Shaping a nanobody against the helical surface of SuhB

A helical surface that mixes small alanines, larger hydrophobic side chains and polar groups poses a problem of fit: a binder must cover the nonpolar carbon without crowding the helices or leaving buried polar groups unpaired. Here the surface belongs to the Nus factor SuhB from Gammaproteobacteria, and the binder is a nanobody. All structures and changes in binding are computed, and none has been checked by measurement.

Target sequence: MTEAQRESLCDLIRQAGAHAQALRDAGLQVDKKSRQDFVSQADLAVEQQIKGWLQAHFPQEGFLGEESGFAGDEQTVWVLDPVDGTTNFILGMDYWCISLARVCQGELTLGIIYAPDRDEFFFAGRGEGAYLNGQRLTLREPDPDAVVVGMGRSSRAPASDYAQAIATLLDAGLEYRRFGAGALMLAHVAAGQLHAYYEAHMNSWDALAGMLLIEEAGGKCNAFLANEGLRRGNLVLAGCASVQPRLAALLAK

Starting nanobody: QVQLVESGGGVVQPGRSLRLSCAASGFTSPIIIMGWYRQAPGKQRELVARIFTIVGTPNYADSVKGRFTISRDNSKNTMYLQMNSLKPEDTAVYYCAAVTPGSGGKIEVHWGQGTQVTVSS

Predicted complex (target, then binder):
Amino acid sequence: MTEAQRESLCDLIRQAGAHAQALRDAGLQVDKKSRQDFVSQADLAVEQQIKGWLQAHFPQEGFLGEESGFAGDEQTVWVLDPVDGTTNFILGMDYWCISLARVCQGELTLGIIYAPDRDEFFFAGRGEGAYLNGQRLTLREPDPDAVVVGMGRSSRAPASDYAQAIATLLDAGLEYRRFGAGALMLAHVAAGQLHAYYEAHMNSWDALAGMLLIEEAGGKCNAFLANEGLRRGNLVLAGCASVQPRLAALLAK
Amino acid sequence: QVQLVESGGGVVQPGRSLRLSCAASGFTSPIIIMGWYRQAPGKQRELVARIFTIVGTPNYADSVKGRFTISRDNSKNTMYLQMNSLKPEDTAVYYCAAVTPGSGGKIEVHWGQGTQVTVSS
């Protein structure tokens, strides 16, 4: 991927985000009764724009999108969630994002998370570091008595399992947050606003970009791509180097 | 500079057809939605049909589903409304609208001047 292609992709992602914001705003101003249709169109528009650019520049590479499913080559795959945090987006909250990752022969090589309402553009390349709006991210280990863990709930498990995970964290002296957009919460771990993230199961289009950001910022992640994680999803345990193993000891059996 | 120009209105008998056109010019921002609205005397302006332009998805008011078809010629920046099986209750001024992204996350809504459609015997 050339530097010019990288710049063009980043510009396209910003443009797709702006179109999603405009479609949401149009639903609020023009036809409030049909606002869900406008949000559905935002999802489709973001995916079509990004997928179209990828097909034009990387026609031999595969695509896995939340909306369109899997197509193309399985060895090099782009993985997209056009709008992570759809409920937040519908409600007009600013906590949502576009998540794009690239996997080459089982290795996560590129991750982008863009939160348009927050003006936060996250980028990571394998061996290149992690960045927020061009500023390098380097994780600092938290005070062990002031750890905050981001959490998401998987619909694959009973609600009681999620409640037990919360209780386990609180009993161990950890705090938690749940903001409703897993990819963006992972990016905020990489930025140091949260110290780790746990979710019993995430789809790859939500998890991969944020996990690369965390790794490239100096954090630790579980082996998400193991056991066909690209297609099946997997557990997410990711965070600061001192916190991630502590969570694994508490939550993984 | 931004203009939406409607054409194709007129007087027709019930059961006949009309085709409206809307030509867009002068836009520097991409149009993300184009649509047709109508306003009958003494009534509020209401949606007839729209296109979400990036994906190309049409959306219709219930009162016109199956009778009206919206389409767009991207190369000419022109939108059409094919109105079949016209009824007296379709009598209204028909307006073209276009939505673009604006400053600060806001949208801009642009309107044409309108074209009269009258369905009567």

Numbering runs sequentially along each chain and follows no antibody scheme. Each trial mutates the incumbent, the best design so far.

Trial 1 changes isoleucine 33 to proline in CDR1 and valine 99 to tyrosine in CDR3. Ile33 rests against the target's Leu23 and Phe38, while Val99 grazes its Ala26. Assessed against the target, this variant shows a large predicted loss in affinity. No reliable bound arrangement emerges. Proline may distort the backbone, or tyrosine may be too bulky, but the two effects cannot be separated.

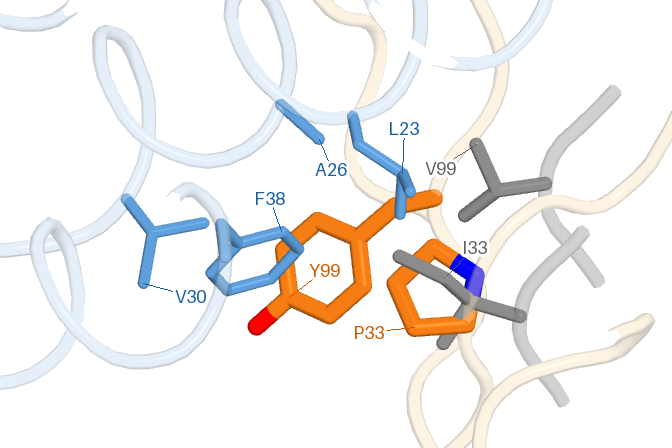
Isoleucine 33 to proline and valine 99 to tyrosine, with old side chains in gray, new ones in orange, and target Leu23, Ala26, Val30 and Phe38 in blue. Only one of the repeated predictions is pictured each time, with dashes for its possible hydrogen bonds; the discussion ignores those that don't recur across predictions.

Trial 2 changes serine 29 to aspartate in CDR1 and valine 109 to glutamate in CDR3. Ser29 has no lasting contact, and Val109 only brushes the target's Val30. Introducing the pair increases predicted affinity, and this design becomes the incumbent. Glu109 now lies against Val30, and the binder's Ile32 gains contact with target His19. The longer glutamate may reach the surface more easily, although either mutation could be responsible.

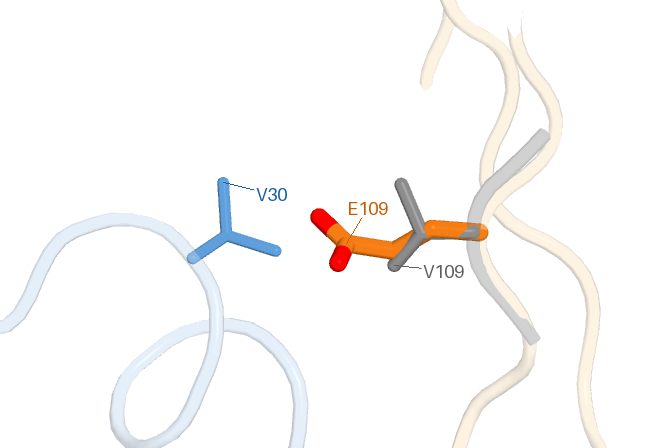
Valine 109 to glutamate, beside target Val30.

Trial 3 changes isoleucine 107 to alanine in CDR3. Ile107 touches the target's Ala22, Asp25, Ala26 and Gln29, with a backbone hydrogen bond to Asp25. If this mutation goes ahead, the incumbent is predicted to be outperformed, so alanine is carried forward. Ala107 keeps the hydrogen bond and touches only Asp25 and Ala26. A methyl group may let the loop settle against the helix with less strain than a branched side chain does.

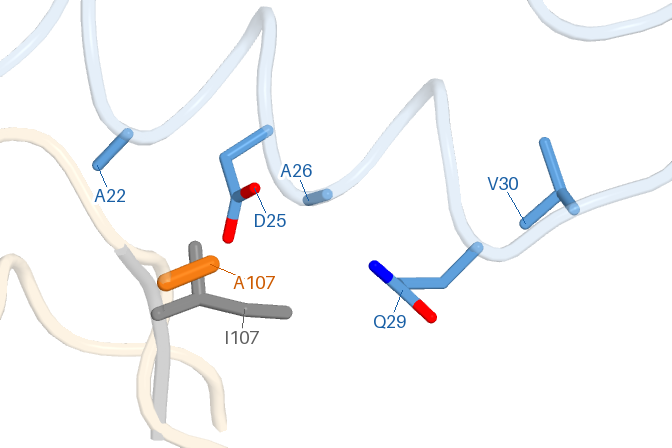
Isoleucine 107 to alanine, with target Ala22, Asp25, Ala26 and Gln29.

Trial 4 changes serine 103 to proline, at a CDR3 position with no persistent target contact. If this change is made, binding is expected to be better, and the variant becomes the incumbent. Pro103 also stays clear of the target, so contacts do not explain the gain. Proline restricts backbone rotation and may hold the loop nearer its bound shape.

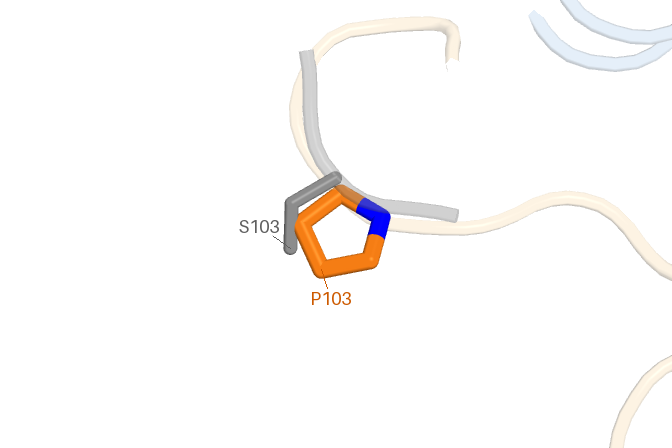
Serine 103 to proline, with no target residue near enough to draw.

Trial 5 changes alanine 107 to isoleucine, now with Pro103 in place. Ala107 sits against target Asp25 and Ala26, making a backbone hydrogen bond to the former. This reversal tends to worsen modelled binding, so alanine stays. Isoleucine keeps the bond and adds contact with target Ala22. As in trial 3, touching more of the helix apparently does not mean fitting it better.

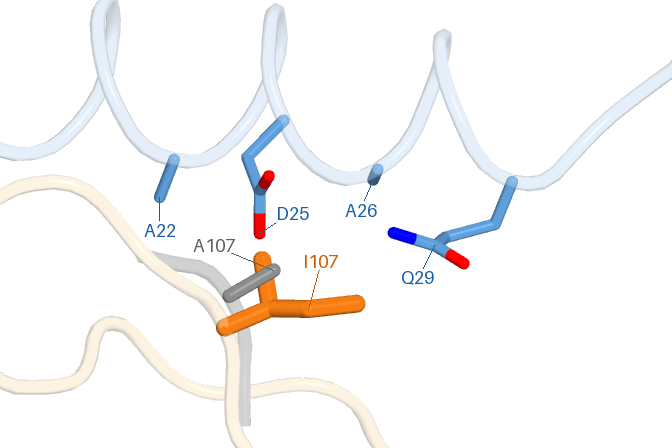
Alanine 107 to isoleucine, with target Ala22, Asp25, Ala26 and Gln29.

Trial 6 changes glycine 105 to proline in CDR3. Gly105 skims the target's Gln21, Ala22 and Asp25. The variant registers a loss in computed affinity. Pro105 meets only Gln21, and the neighboring binder residue Lys106 loses its contact with Asp25. Glycine permits close approach and backbone angles that proline cannot adopt, and the loop may need either property here.

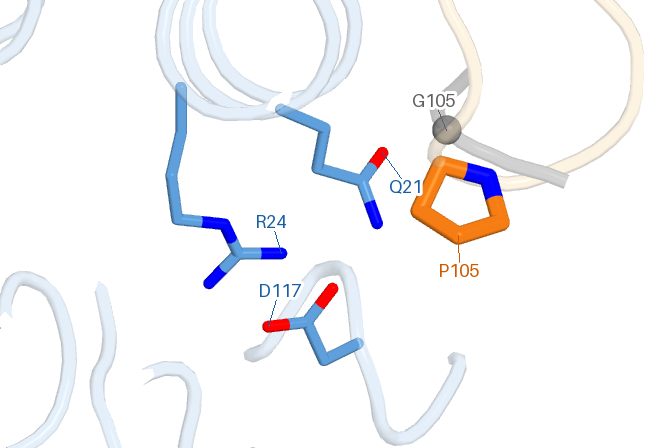
Glycine 105 to proline, near target Gln21, Arg24 and Asp117.

Trial 7 changes phenylalanine 52 to leucine in CDR2. The ring of Phe52 lies against target Leu23, Phe38 and Gln41. Introducing leucine sharply decreases predicted affinity. Leu52 reaches the same partners, and hydrogen bonds appear from binder Arg50 to target Ser34 and from binder Asn59 to target Asp37, while Lys106 leaves target Asp25. A broad, flat ring probably fills this hydrophobic patch in a way that leucine cannot.

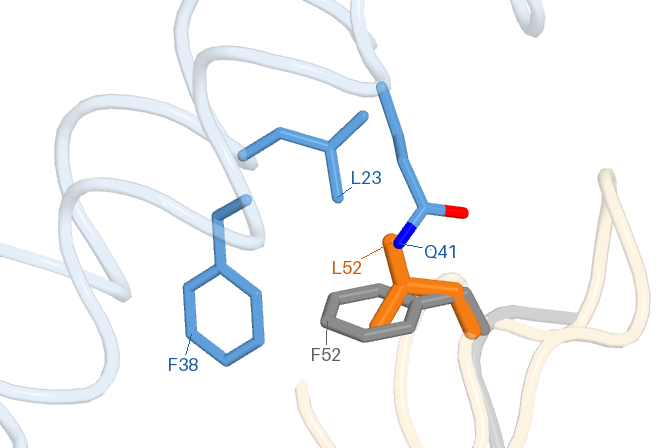
Phenylalanine 52 to leucine, with target Leu23, Phe38 and Gln41.

Trial 8 changes alanine 107 to tryptophan, placing a large ring where a methyl group meets target Asp25 and Ala26. If this goes ahead, the incumbent is predicted to remain by far the better binder. Trp107 extends to target Ala22 and Gln29 as well, but Asp25 loses both the backbone hydrogen bond and its contact with binder Lys106. Bulk seems to push the loop out of position, consistent with alanine ranking above isoleucine.

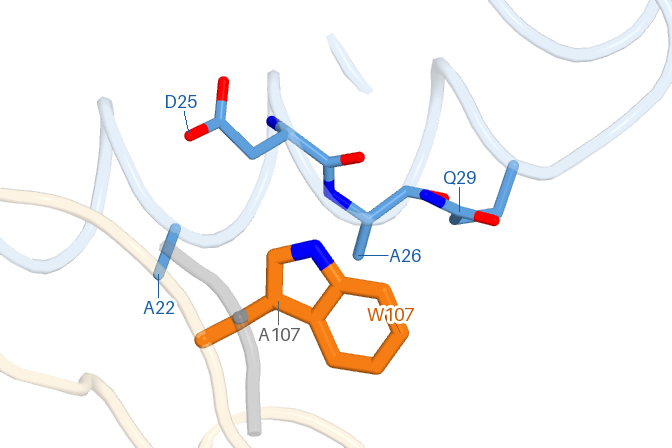
Alanine 107 to tryptophan, with target Ala22, Asp25, Ala26 and Gln29.

Trial 9 changes arginine 50 to alanine and isoleucine 54 to valine, both in CDR2. Arg50 leans on target Phe38. Ile54 contacts target His19, Ala45 and Gln49, with a backbone hydrogen bond to Gln48. If both changes are made, binding is expected to be far poorer. The nanobody can no longer be placed on the target with confidence. Both mutations remove packing surface, but this trial alone cannot divide the cost between them.

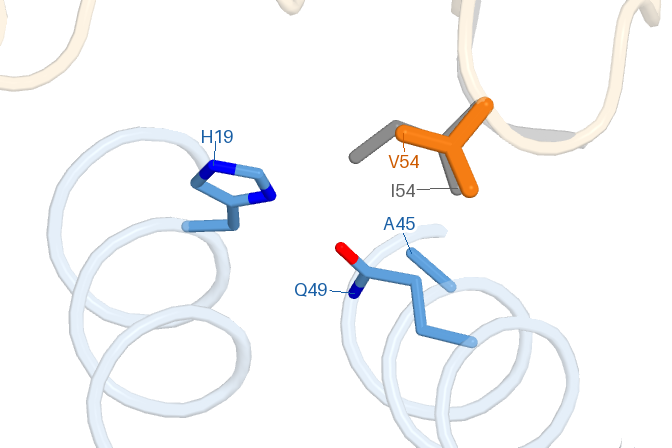
Isoleucine 54 to valine, with target His19, Ala45 and Gln49.

Trial 10 changes proline 101 to asparagine in CDR3. Pro101 lightly touches the target's Ala18, His19 and Ala22. This substitution greatly worsens modelled binding. Asn101 presses more closely on those residues, and binder Gly105 forms a hydrogen bond with Ala22, backbone to backbone, but Lys106 parts from target Asp25. The new contacts may not repay the loss of proline's rigidity and the cost of stripping water from an amide.

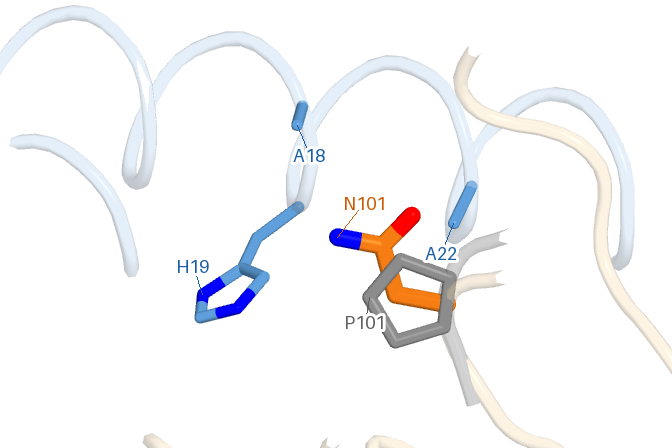
Proline 101 to asparagine, with target Ala18, His19 and Ala22.

Trial 11 changes glycine 105 to isoleucine, where the loop passes lightly over target Gln21, Ala22 and Asp25. For this variant, the prediction is a large loss in affinity. Like proline, isoleucine contacts only Gln21, and binder Lys106 again loses Asp25. That two such different residues both fare worse suggests that this position benefits from having no side chain.

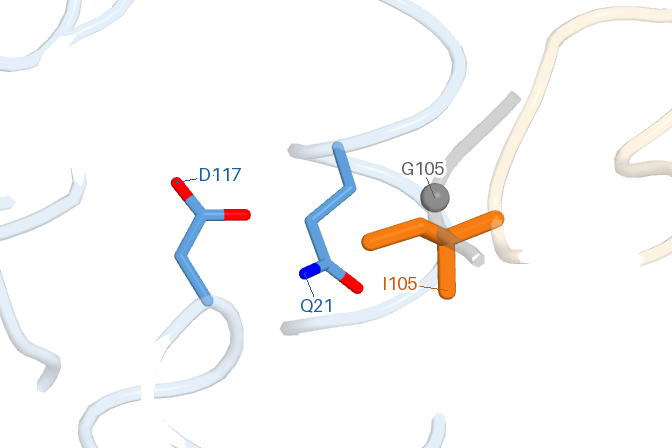
Glycine 105 to isoleucine, near target Gln21 and Asp117.

Trial 12 changes asparagine 59 to leucine in CDR2. Asn59 makes only glancing contact with target Asp37. Introducing leucine lowers computed affinity greatly. The contact remains marginal, and binder Lys106 comes away from target Asp25. The local contacts explain little, though a polar amide plausibly suits the neighborhood of a carboxylate better than a hydrocarbon does.

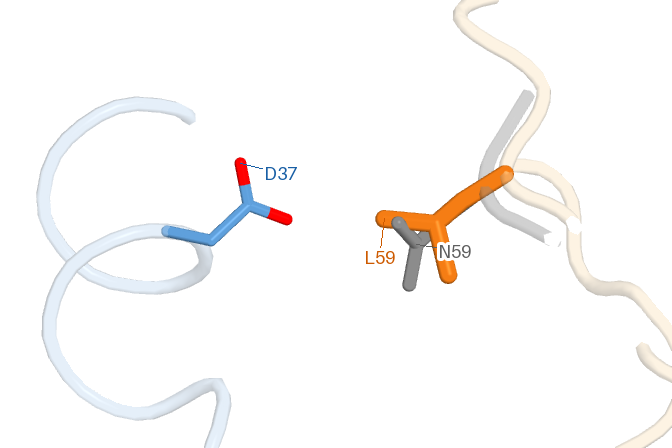
Asparagine 59 to leucine, beside target Asp37.

Trial 13 changes isoleucine 32 to leucine in CDR1 and alanine 107 to isoleucine. Ile32 covers target His19, Ala22 and Leu23, while Ala107 meets Asp25 and Ala26. If the pair goes ahead, the incumbent is expected to remain much the stronger binder. Leu32 retains only His19, and Ile107 adds Ala22 but lacks the backbone hydrogen bond to Asp25. Ile107 alone costs less in trial 5, which suggests that leucine's different branching adds to the damage.

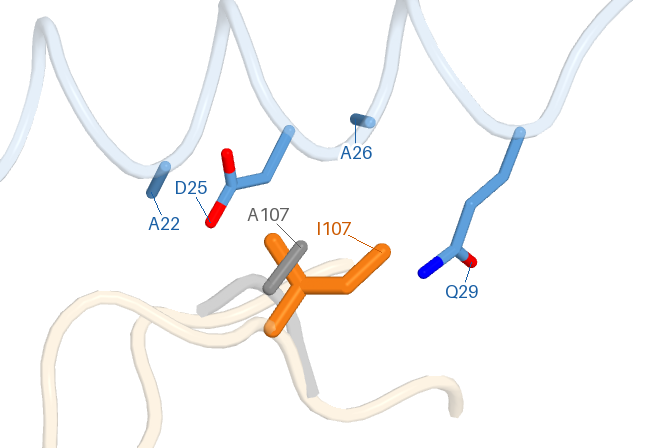
Alanine 107 to isoleucine, facing target Ala22, Asp25, Ala26 and Gln29.

Trial 14 changes isoleucine 54 to asparagine. Ile54 spans two target helices, touching His19 on one and Ala45 and Gln49 on the other, where it also forms its backbone hydrogen bond to Gln48. If this change is made, predicted binding is far poorer. No dependable model of the complex results. Asparagine is not much smaller, so the loss of hydrophobic character is the likelier cause.

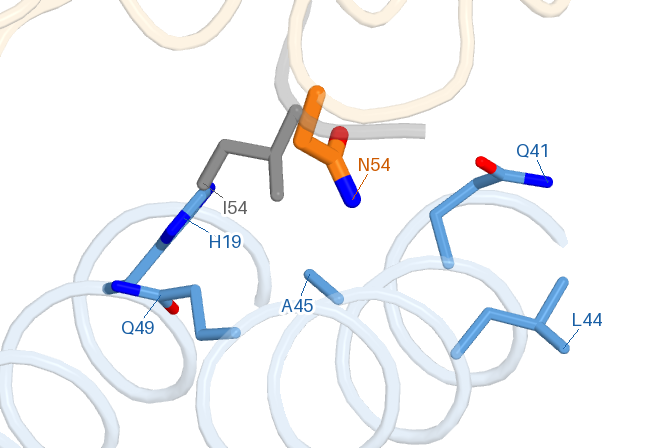
Isoleucine 54 to asparagine, among target His19, Gln41, Leu44, Ala45 and Gln49.

Trial 15 changes arginine 50 to alanine on its own. Arg50 forms a salt bridge with target Asp31 in the starting design, but in the incumbent it only rests on Phe38. The truncation severely worsens modelled binding. Ala50 has no stable contact, and binder Thr57 and Lys106 lose their packing against target Gln41 and Asp25, respectively. Binder Asn59 gains a hydrogen bond to target Asp37, and Pro101 settles onto target His19, apparently without replacing what the long side chain supplies.

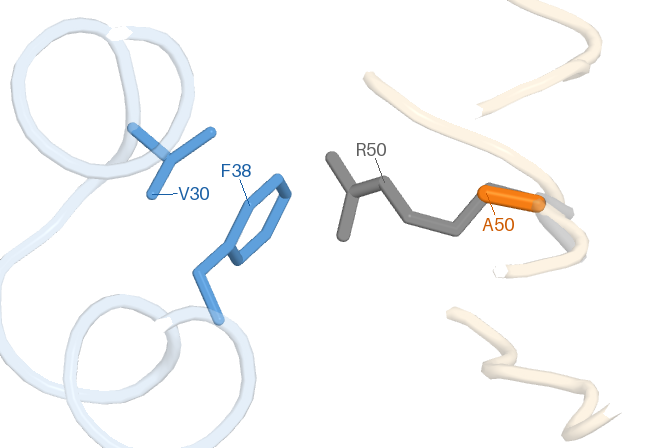
Arginine 50 to alanine, with target Val30 and Phe38.

Trial 16 changes arginine 50 to tyrosine, putting a ring where arginine lies along target Phe38. This variant shows a large drop in predicted affinity. Tyr50 still touches Phe38, though binder Lys106 loses target Asp25. Contact with Phe38 is therefore not sufficient, and arginine's charge or flexible reach, which alanine and tyrosine both lack, may matter.

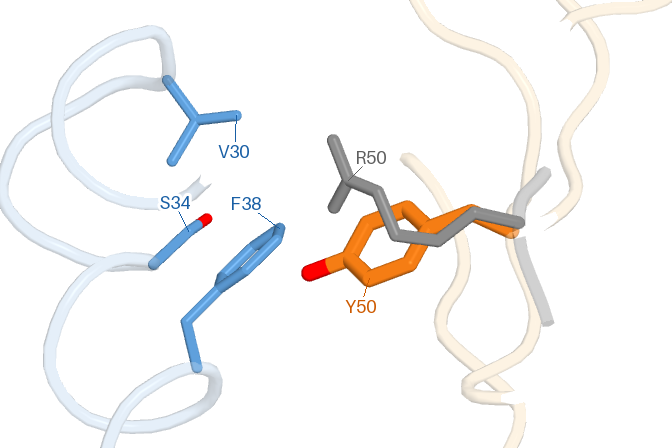
Arginine 50 to tyrosine, with target Val30, Ser34 and Phe38.

Trial 17 changes phenylalanine 52 to glycine, removing the side chain that meets target Leu23, Phe38 and Gln41. Introducing glycine greatly decreases predicted affinity. The bound position becomes too uncertain for contacts to be read. Together with the leucine variant, this suggests that the patch needs the size and shape of an aromatic ring.

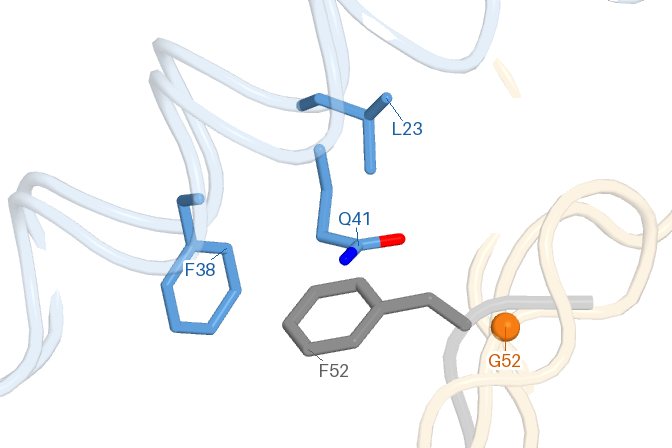
Phenylalanine 52 to glycine, laid onto the earlier design's pose, with target Leu23, Phe38 and Gln41.

The best design overall is the incumbent from trial 4, which carries serine 29 to aspartate, serine 103 to proline, isoleucine 107 to alanine and valine 109 to glutamate. It is predicted to bind far better than the start, and its interface is modelled with confidence.

Final nanobody: QVQLVESGGGVVQPGRSLRLSCAASGFTDPIIIMGWYRQAPGKQRELVARIFTIVGTPNYADSVKGRFTISRDNSKNTMYLQMNSLKPEDTAVYYCAAVTPGPGGKAEEHWGQGTQVTVSS

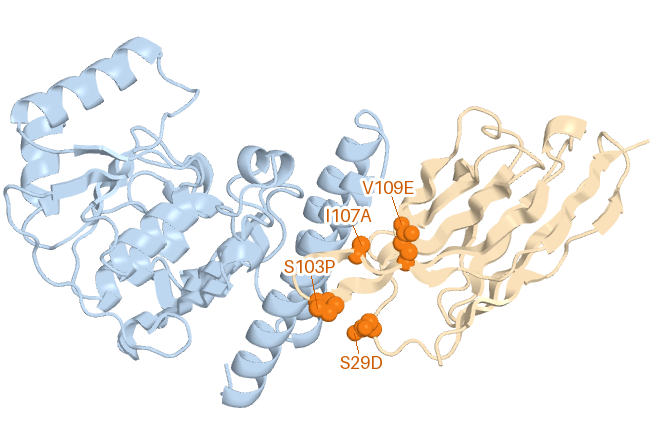
The whole final complex, with the target in pale blue, the binder in pale orange and the side chains that differ from the start as orange spheres.

The predictions favor a closely fitted hydrophobic center built from CDR1 and CDR2. The binder's aromatic Phe52, with Ile33 beside it, covers target Leu23 and Phe38. Ile32 lies along target His19, Ala22 and Leu23, while Ile54 bridges His19 and the helix bearing Ala45. Around this center, arginine is preferred at binder position 50 and polar asparagine at 59. Binder Pro30, Val55 and Thr57 also contact the target, the last through a hydrogen bond to Gln41, but no trial tests them.

In CDR3, the predictions favor small residues against the target helix, namely Gly105 and Ala107, with prolines at 101 and 103 that probably shape the loop. This arrangement preserves the backbone hydrogen bond from Ala107 to target Asp25 and the packing of Lys106, which many poorer variants lose, although no trial isolates its contribution. They argue against adding bulk at 105 or 107, shrinking 50 or 52, making 54 polar, and assuming that more contacts mean a better fit.